A tryptophan on a helix marked the site, next to a strand that ran from a pair of lysines to a tyrosine and a glycine. The target was the DNA-directed RNA polymerase subunit Rpo11, or possibly one domain of it, and the binder was a nanobody.

Target sequence: MRIIENKENRVVFETEETQTLLNLLVDRLWNEKGIKKVAYGSKHPFLEKMQLLVEGKNIKKSIEKACDSIIKDCNELLKKI

Starting nanobody: QVQLQESGGGLVQAGGSLRLSCAASGSIYRIYYTGWYRQAPGKQRELLASIISDGRINYADSVKDRFTISRDNAKNTVYLQINSLKPEDTAVYYCNSRFLLYNGWIEGYWGQGTQVTVSS

Predicted structure:
């Protein structure tokens, strides 16, 4: 992922990740206090990478928690196999 | 741009009813999901009811006999009818909706919330 906008209440990322992974991250972000808007898409399908937009307060912390939650779930899965 | 606004909260006596509205405006092709949630002070936000694009509806067990979710696609509005209100239902009520826009983007929003206060 690459940051293309980084403001107090708004961050925009460019990513090569699939829509499936973005949906998972977005679902975790919605549980975070202070997040008001999440959007993703691409300007030119097939020609450009996906963009992820997050608006709200404490965005960095919210993304960190969302990522940690995903990693925690993956680690729990690994313990069971 | 899409805008999402809740309304219909207020002060009501126990046993009363309110109808909450979650109105969306903008260049929306499809609403995939709308969920109604509430959060009392010091508590976690709880999902009460949801409706998805194919019309499937889910309710939390705590409210399923008293609350009814419905949708008016012509107005891009989702309603939550809340009946037989109890003081324990006092909270800020929020809607969350996810949209497919005409430009192919998926966007999701929380509204700012509407206060429901139930007096005994």
């Amino acid at each position: 992922m690459r940051i293309i906008e980084n403001k107090e209440n708004r961050v925009v990322f460019e990513t090569e990740e699939t829509q499936t992974l973005l949906n998972l991250l977005v679902d975790r972000l919605w549980n975070e206090k202070g997040i008001k808007k999440v959007a993703y898409g691409s300007k030119h399908p097939f020609l450009e990478k996906m963009q992820l937009l997050v608006e709200g307060k404490n965005i960095k912390k919210s993304i960190e928690k969302a990522c940690d939650s995903i990693i925690k779930d993956c680690n729990e899965l690994l313990k069971k196999i | 741009q899409v805008q999402l606004q809740e309304s219909g909260g207020g002060l009501v006596q126990a046993g009363g009813s309110l109808r909450l509205s979650c109105a969306a405006s903008g260049s929306i092709y499809r609403i995939y999901y709308t969920g109604w949630y509430r959060q009392a002070p010091g508590k976690q936000r709880e999902l009460l009811a949801s409706i998805i694009s194919d019309g499937r509806i889910n309710y939390a067990d705590s409210v399923k006999d008293r609350f009814t979710i419905s949708r008016d696609n012509a107005k891009n509005t989702v309603y939550l009818q809340i009946n037989s209100l109890k003081p324990e239902d006092t909270a800020v009520y929020y809607c969350n909706s996810r949209f497919l826009l005409y430009n192919g983007w998926i966007e999701g929003y929380w509204g700012q919330g509407t206060q429901v206060t139930v007096s005994s």

Every structure and binding outcome here was a prediction from a modelled interface, not a measurement. Numbering ran sequentially along each chain, without an antibody scheme. The binder's CDR3 lay along the target strand, hydrogen bonding backbone to backbone. Each trial mutated the parent sequence, meaning the best binder so far.

Trial 1 was p.Asn96Gly/p.Arg98Tyr, both in CDR3. Asn96 had grazed target Trp30, while Arg98 had rested against that ring and formed a salt bridge with target Asp27. Predicted binding was down against the parent sequence. No reliable complex emerged. Tyrosine could not replace the positive charge, a plausible cause, though the glycine may have contributed.

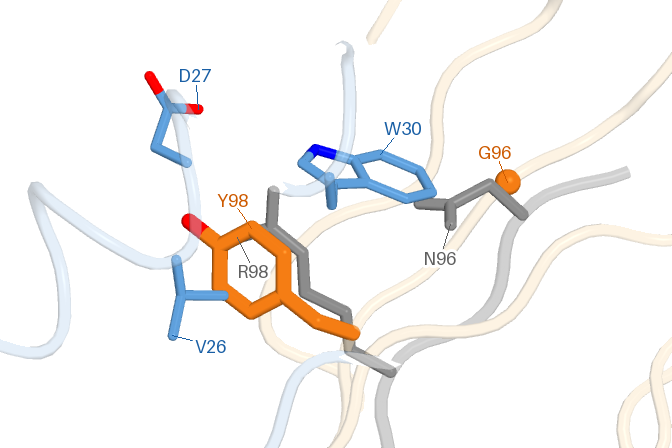
p.Asn96Gly/p.Arg98Tyr near target Val26, Asp27 and Trp30, with old side chains gray, new ones orange and target residues blue. Here and below, any dashes link polar atoms that lie close in one sampled model; the text follows the consensus of the predictions, so the two can differ.

Trial 2, p.Arg98Tyr/p.Tyr109Trp, combined the same arginine replacement with a larger ring at CDR3 position 109, where tyrosine had touched and hydrogen bonded to target Lys37. The target was predicted to find this a looser partner. The docking was uncertain, and the mutation shared with trial 1 cast suspicion on losing Arg98, without isolating it.

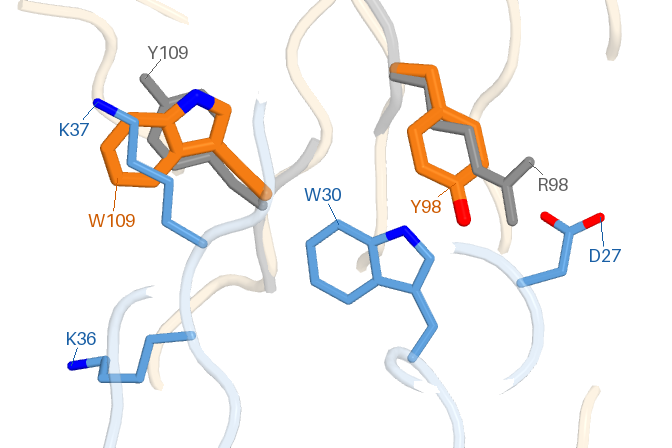
p.Arg98Tyr/p.Tyr109Trp overlaid on the parent's pose, with target Asp27, Trp30, Lys36 and Lys37.

Trial 3 was p.Gly108Asp/p.Tyr109Leu. Gly108, in CDR3, had paired its backbone with target Val38, and Tyr109 had engaged target Lys37. Modelled binding went down, and the binder found no dependable placement. A carboxylate may have been costly to bury there, and leucine lacked tyrosine's hydrogen-bonding hydroxyl; either could have mattered.

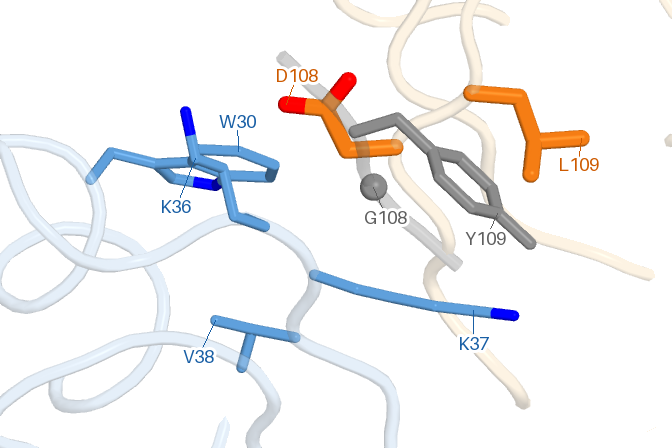
p.Gly108Asp/p.Tyr109Leu beside target Trp30, Lys36, Lys37 and Val38.

Trial 4, p.Ile106Asn, changed a CDR3 residue that had lain against target Tyr40 and hydrogen bonded to it through the backbone. The predicted effect on affinity was beneficial. Asparagine kept both interactions, while binder Glu107 lost its salt bridge to target Lys37 and binder Trp110 its hydrogen bond to the backbone of target Trp30. These contacts did not explain the gain. The variant became the parent sequence.

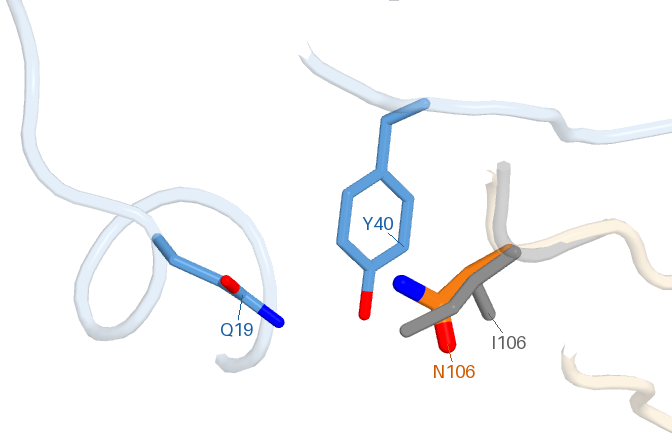
p.Ile106Asn with target Gln19 and Tyr40.

Trial 5 was p.Glu107Met/p.Tyr109Gln, at CDR3 residues then touching target Ala39 and Lys37, respectively. The pair presumably left the binder on par with the parent sequence in modelled binding. Methionine reached both target residues, and glutamine stayed against Lys37. Binder Trp110 traded its packing with target Trp30 for a hydrogen bond to that residue's backbone. Long, flexible side chains seemed acceptable here, but the pair was not kept.

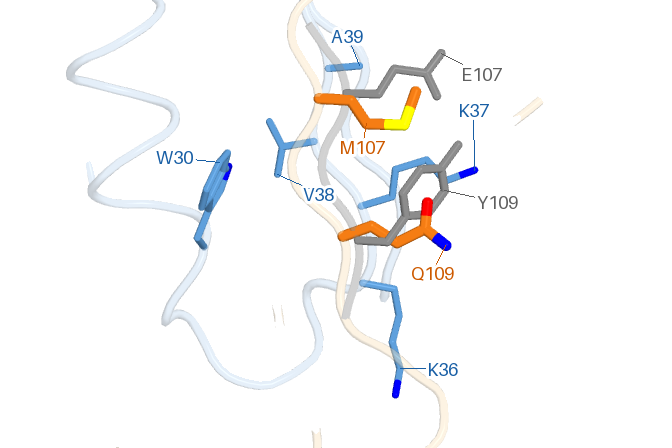
p.Glu107Met/p.Tyr109Gln with target Trp30 and Lys36 through Ala39.

Trial 6, p.Trp105Tyr, altered the CDR3 ring that had covered target Ala39, Tyr40, Gly41 and Gln51. Predicted binding was sharply down against the parent sequence. No trustworthy pose remained. Alanine and glycine offer a low surface suited to a broad indole, which a single ring probably covered too poorly.

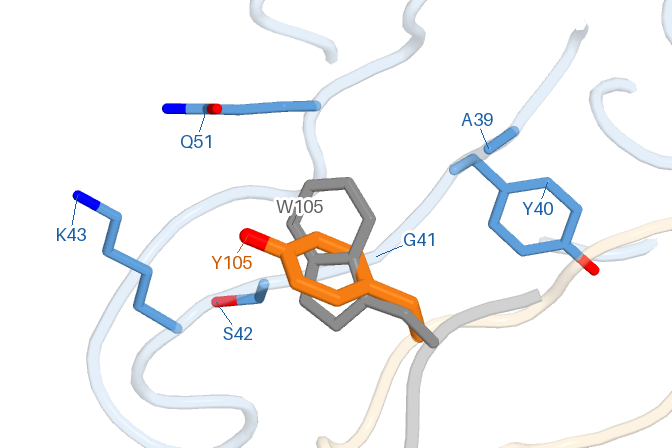
p.Trp105Tyr with target Ala39 through Lys43 and Gln51.

Trial 7, p.Trp105Leu, put an aliphatic side chain in place of the indole over the same target patch. The target was expected to find this a much looser partner. The complex was poorly defined, suggesting that hydrophobicity could not stand in for tryptophan's size and flatness.

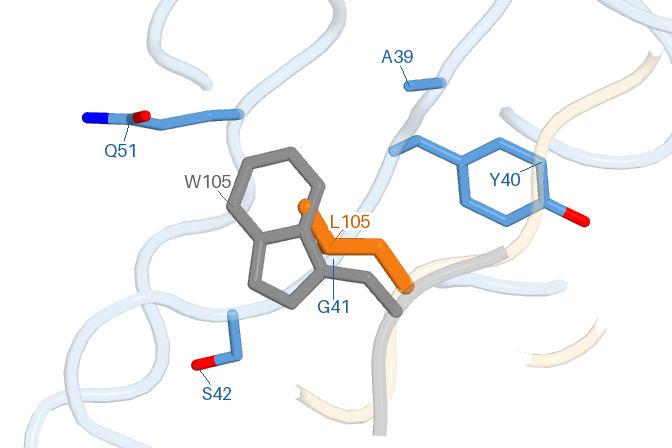
p.Trp105Leu overlaid on the parent's pose, with target Ala39 through Ser42 and Gln51.

Trial 8 was p.Glu107Trp, where the glutamate had leaned on target Ala39. Computed binding fell steeply, with no convincing docked arrangement. Since methionine had been tolerated in trial 5, rigid bulk was a likelier problem than the lost charge.

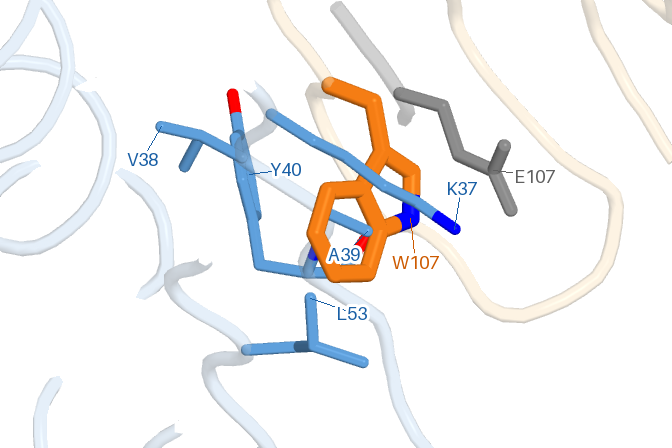
p.Glu107Trp overlaid on the parent's pose, with target Lys37 through Tyr40 and Leu53.

Trial 9 was p.Asn96Arg/p.Asn106Phe. Asn96 had only brushed target Trp30, and Asn106 had held target Tyr40 by backbone and packing contacts. The predicted effect on affinity was strongly detrimental. The binder could not be placed with confidence. A long, charged arginine may have crowded Trp30, but its effect could not be separated from the phenylalanine's.

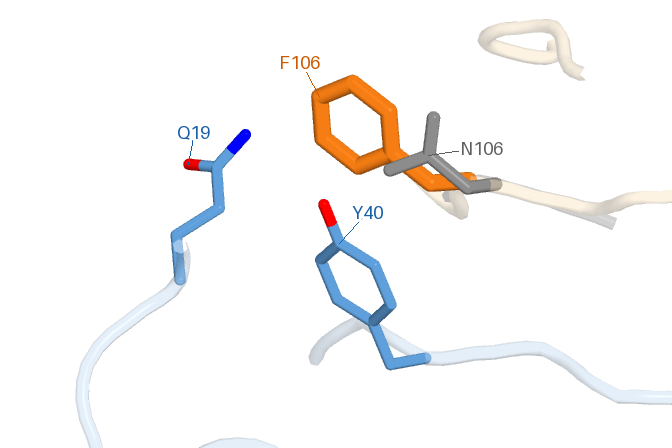
p.Asn106Phe, one of the trial's two mutations, with target Gln19 and Tyr40.

Trial 10, p.Gly108Lys, added a long cationic side chain where glycine had made only its backbone bond to target Val38. Going by the prediction, this made the binder far inferior to the parent sequence. No credible pose was found. With aspartate also part of an unfavorable variant, charge of either sign seemed ill suited to the nonpolar surface around target Val26 and Trp30.

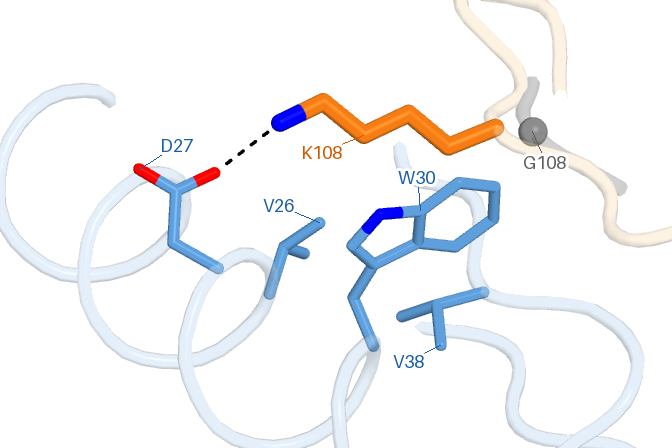
p.Gly108Lys among target Val26, Asp27, Trp30 and Val38.

Trial 11, p.Asn106Glu/p.Gly108Met, changed the residues paired through their backbones with target Tyr40 and Val38. Predicted binding was flat against the parent sequence. Both pairings survived, glutamate added a hydrogen bond to Tyr40, and methionine met target Val26 and Trp30. Binder Arg98 left Trp30 and hydrogen bonded to target Asn23, binder Arg45 bonded to target Asn31, and binder Glu107 touched target Lys37. An uncharged side chain apparently fitted at 108, but the additions brought no net gain and were not kept.

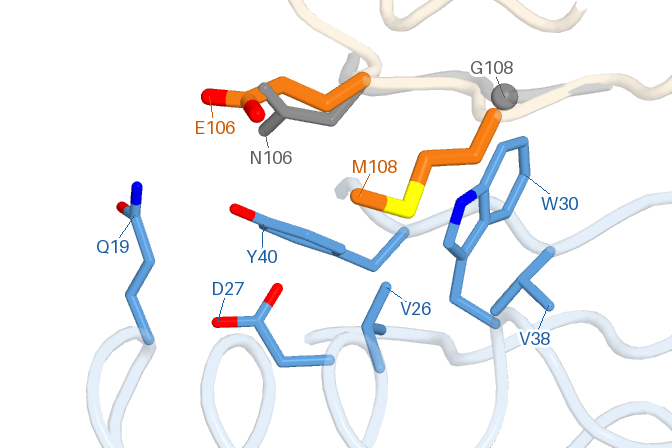
p.Asn106Glu/p.Gly108Met with target Gln19, Val26, Asp27, Trp30, Val38 and Tyr40.

Trial 12, p.Arg98Val, replaced only the arginine that had bridged to target Asp27 and flanked target Trp30. The target was predicted to find this a far looser partner. The pose became unreliable. This isolated the position's importance in that parent, probably because valine had neither arginine's reach nor its charge.

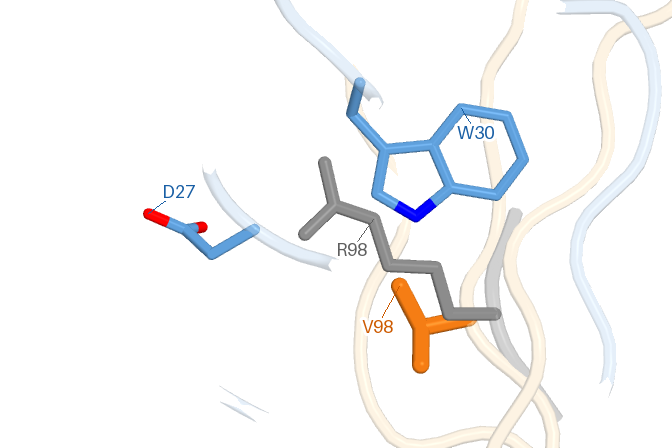
p.Arg98Val overlaid on the parent's pose, with target Asp27 and Trp30.

Trial 13 was p.Arg98Lys/p.Tyr109Asp. Arg98 had engaged target Asp27 and Trp30, and Tyr109 had lain along target Lys37. Modelled binding dropped heavily, leaving no well-defined complex. The charges looked complementary on paper, but lysine lacked the flat guanidinium and aspartate offered little packing surface. Either change could have been responsible.

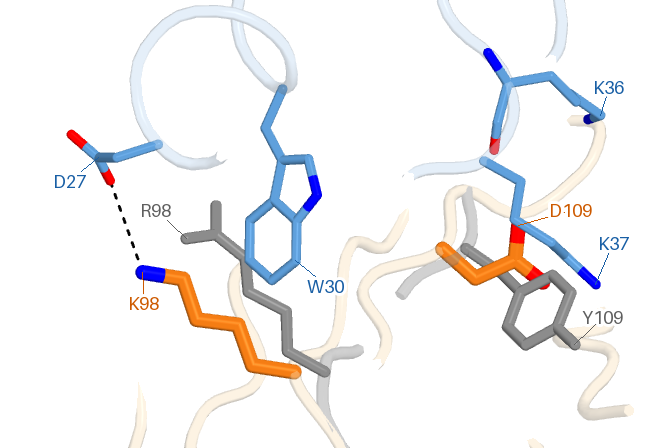
p.Arg98Lys/p.Tyr109Asp with target Asp27, Trp30, Lys36 and Lys37.

Trial 14, p.Gly108Val, placed a small branched side chain on the glycine backbone bonded to target Val38. The computed effect on affinity was beneficial. Valine kept that bond and nestled against target Val26 and Trp30. Binder Tyr37, in the framework, gained contact with Trp30 as binder Arg98 lost it. Binder Asn106 added a hydrogen bond to target Tyr40, and binder Glu107 recovered its salt bridge to target Lys37. Valine likely filled a nonpolar gap while favoring a strand conformation. This became the parent sequence.

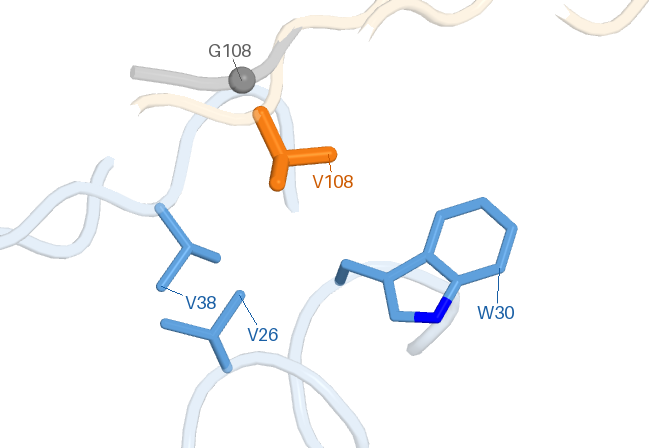
p.Gly108Val with target Val26, Trp30 and Val38.

Trial 15 was p.Trp105Gln. The tryptophan by then spanned target Ala39 through Ser42 and Gln51, and hydrogen bonded to the Ser42 backbone. The mutation presumably made the binder far inferior to the parent sequence in predicted binding. No dependable complex formed. Glutamine could donate a hydrogen bond but, like tyrosine and leucine, probably could not reproduce the indole's coverage.

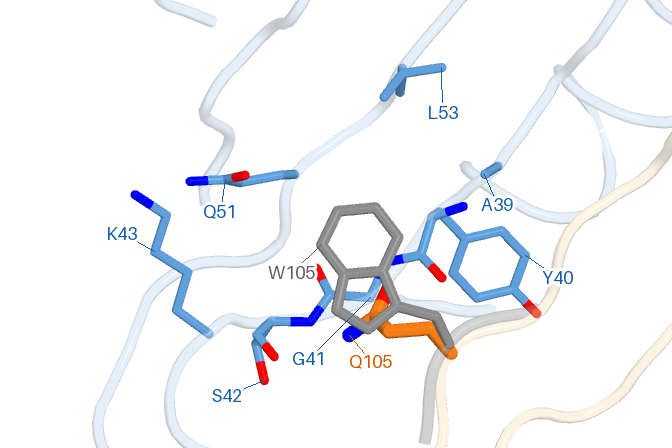
p.Trp105Gln overlaid on the parent's pose, with target Ala39 through Lys43, Gln51 and Leu53.

Trial 16 was p.Tyr32Leu/p.Asn106Tyr. Tyr32, in CDR1, had made no lasting target contact, while Asn106 had touched target Tyr40 and hydrogen bonded to it, both between backbones and separately. Predicted binding was up against the parent sequence. Tyr106 kept the packing and backbone bond but lost the extra hydrogen bond, and binder Tyr109 gained contact with target Lys36. Leu32 likewise had no steady contact. Ring-against-ring packing may have helped, though neither mutation was isolated and phenylalanine at 106 had been part of a much poorer variant. Both mutations passed into the parent sequence.

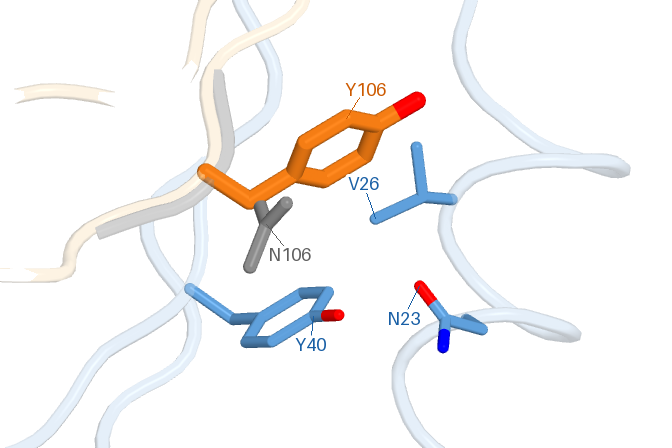
p.Asn106Tyr, one of the trial's two mutations, with target Asn23, Val26 and Tyr40.

Trial 17, p.Tyr106Ala, trimmed to a methyl the side chain lying against target Tyr40. The target was expected to find this a much looser partner. The model gave no secure placement. Alanine could still have offered the backbone bond, so the position seemed to need a side chain large enough to meet Tyr40.

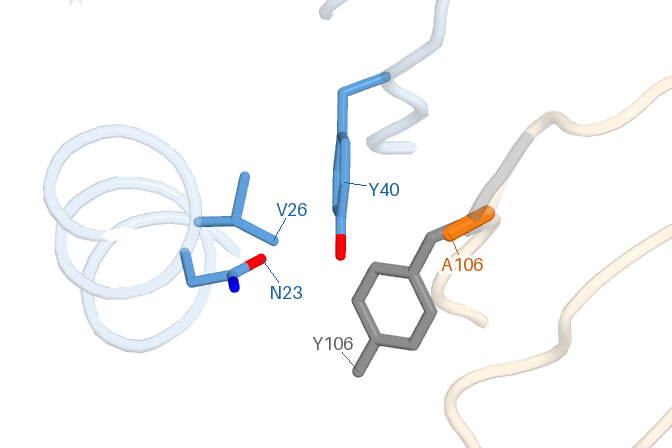
p.Tyr106Ala overlaid among target Asn23, Val26 and Tyr40.

The best design overall came from trial 16 and carried p.Tyr32Leu/p.Ile106Tyr/p.Gly108Val relative to the start. Its predicted binding was far better than the starting nanobody's, and its interface was modelled with confidence.

Final sequence: QVQLQESGGGLVQAGGSLRLSCAASGSIYRILYTGWYRQAPGKQRELLASIISDGRINYADSVKDRFTISRDNAKNTVYLQINSLKPEDTAVYYCNSRFLLYNGWYEVYWGQGTQVTVSS

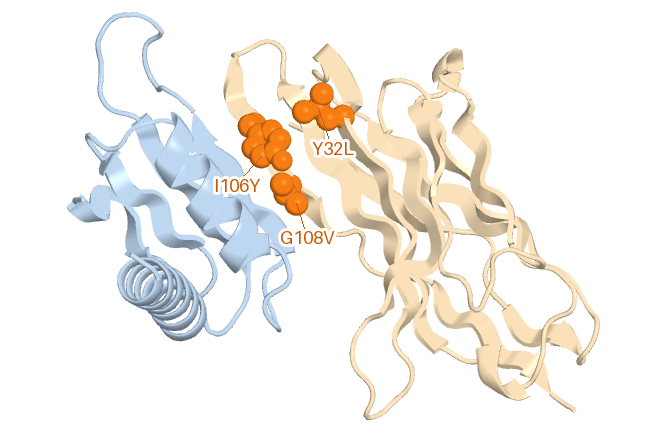
The final complex, with the target pale blue, the binder pale orange and side chains that differ from the start as orange spheres.

The predictions favored a binder whose positions 106, 108 and 110 paired through the backbone with target Tyr40, Val38 and Lys36. Along that strand, they favored tryptophan at 105 over target Ala39 and Gly41, a side chain larger than alanine at 106, with tyrosine in the best design, and a compact hydrophobe such as valine at 108 against target Val26 and Trp30. Binder Glu107 and Tyr109 attended the target lysines, though methionine and glutamine were tolerated together. Binder Tyr37, Asn96 and Trp110 surrounded target Trp30, and binder Arg45 bonded to target Asn31.

Keeping binder Arg98 was also the safer choice: every variant lacking it was predicted to bind worse, although its salt bridge to target Asp27 was not among the final contacts. The models argued against smaller side chains at 105, alanine at 106, a bulky ring at 107 and charge at 108.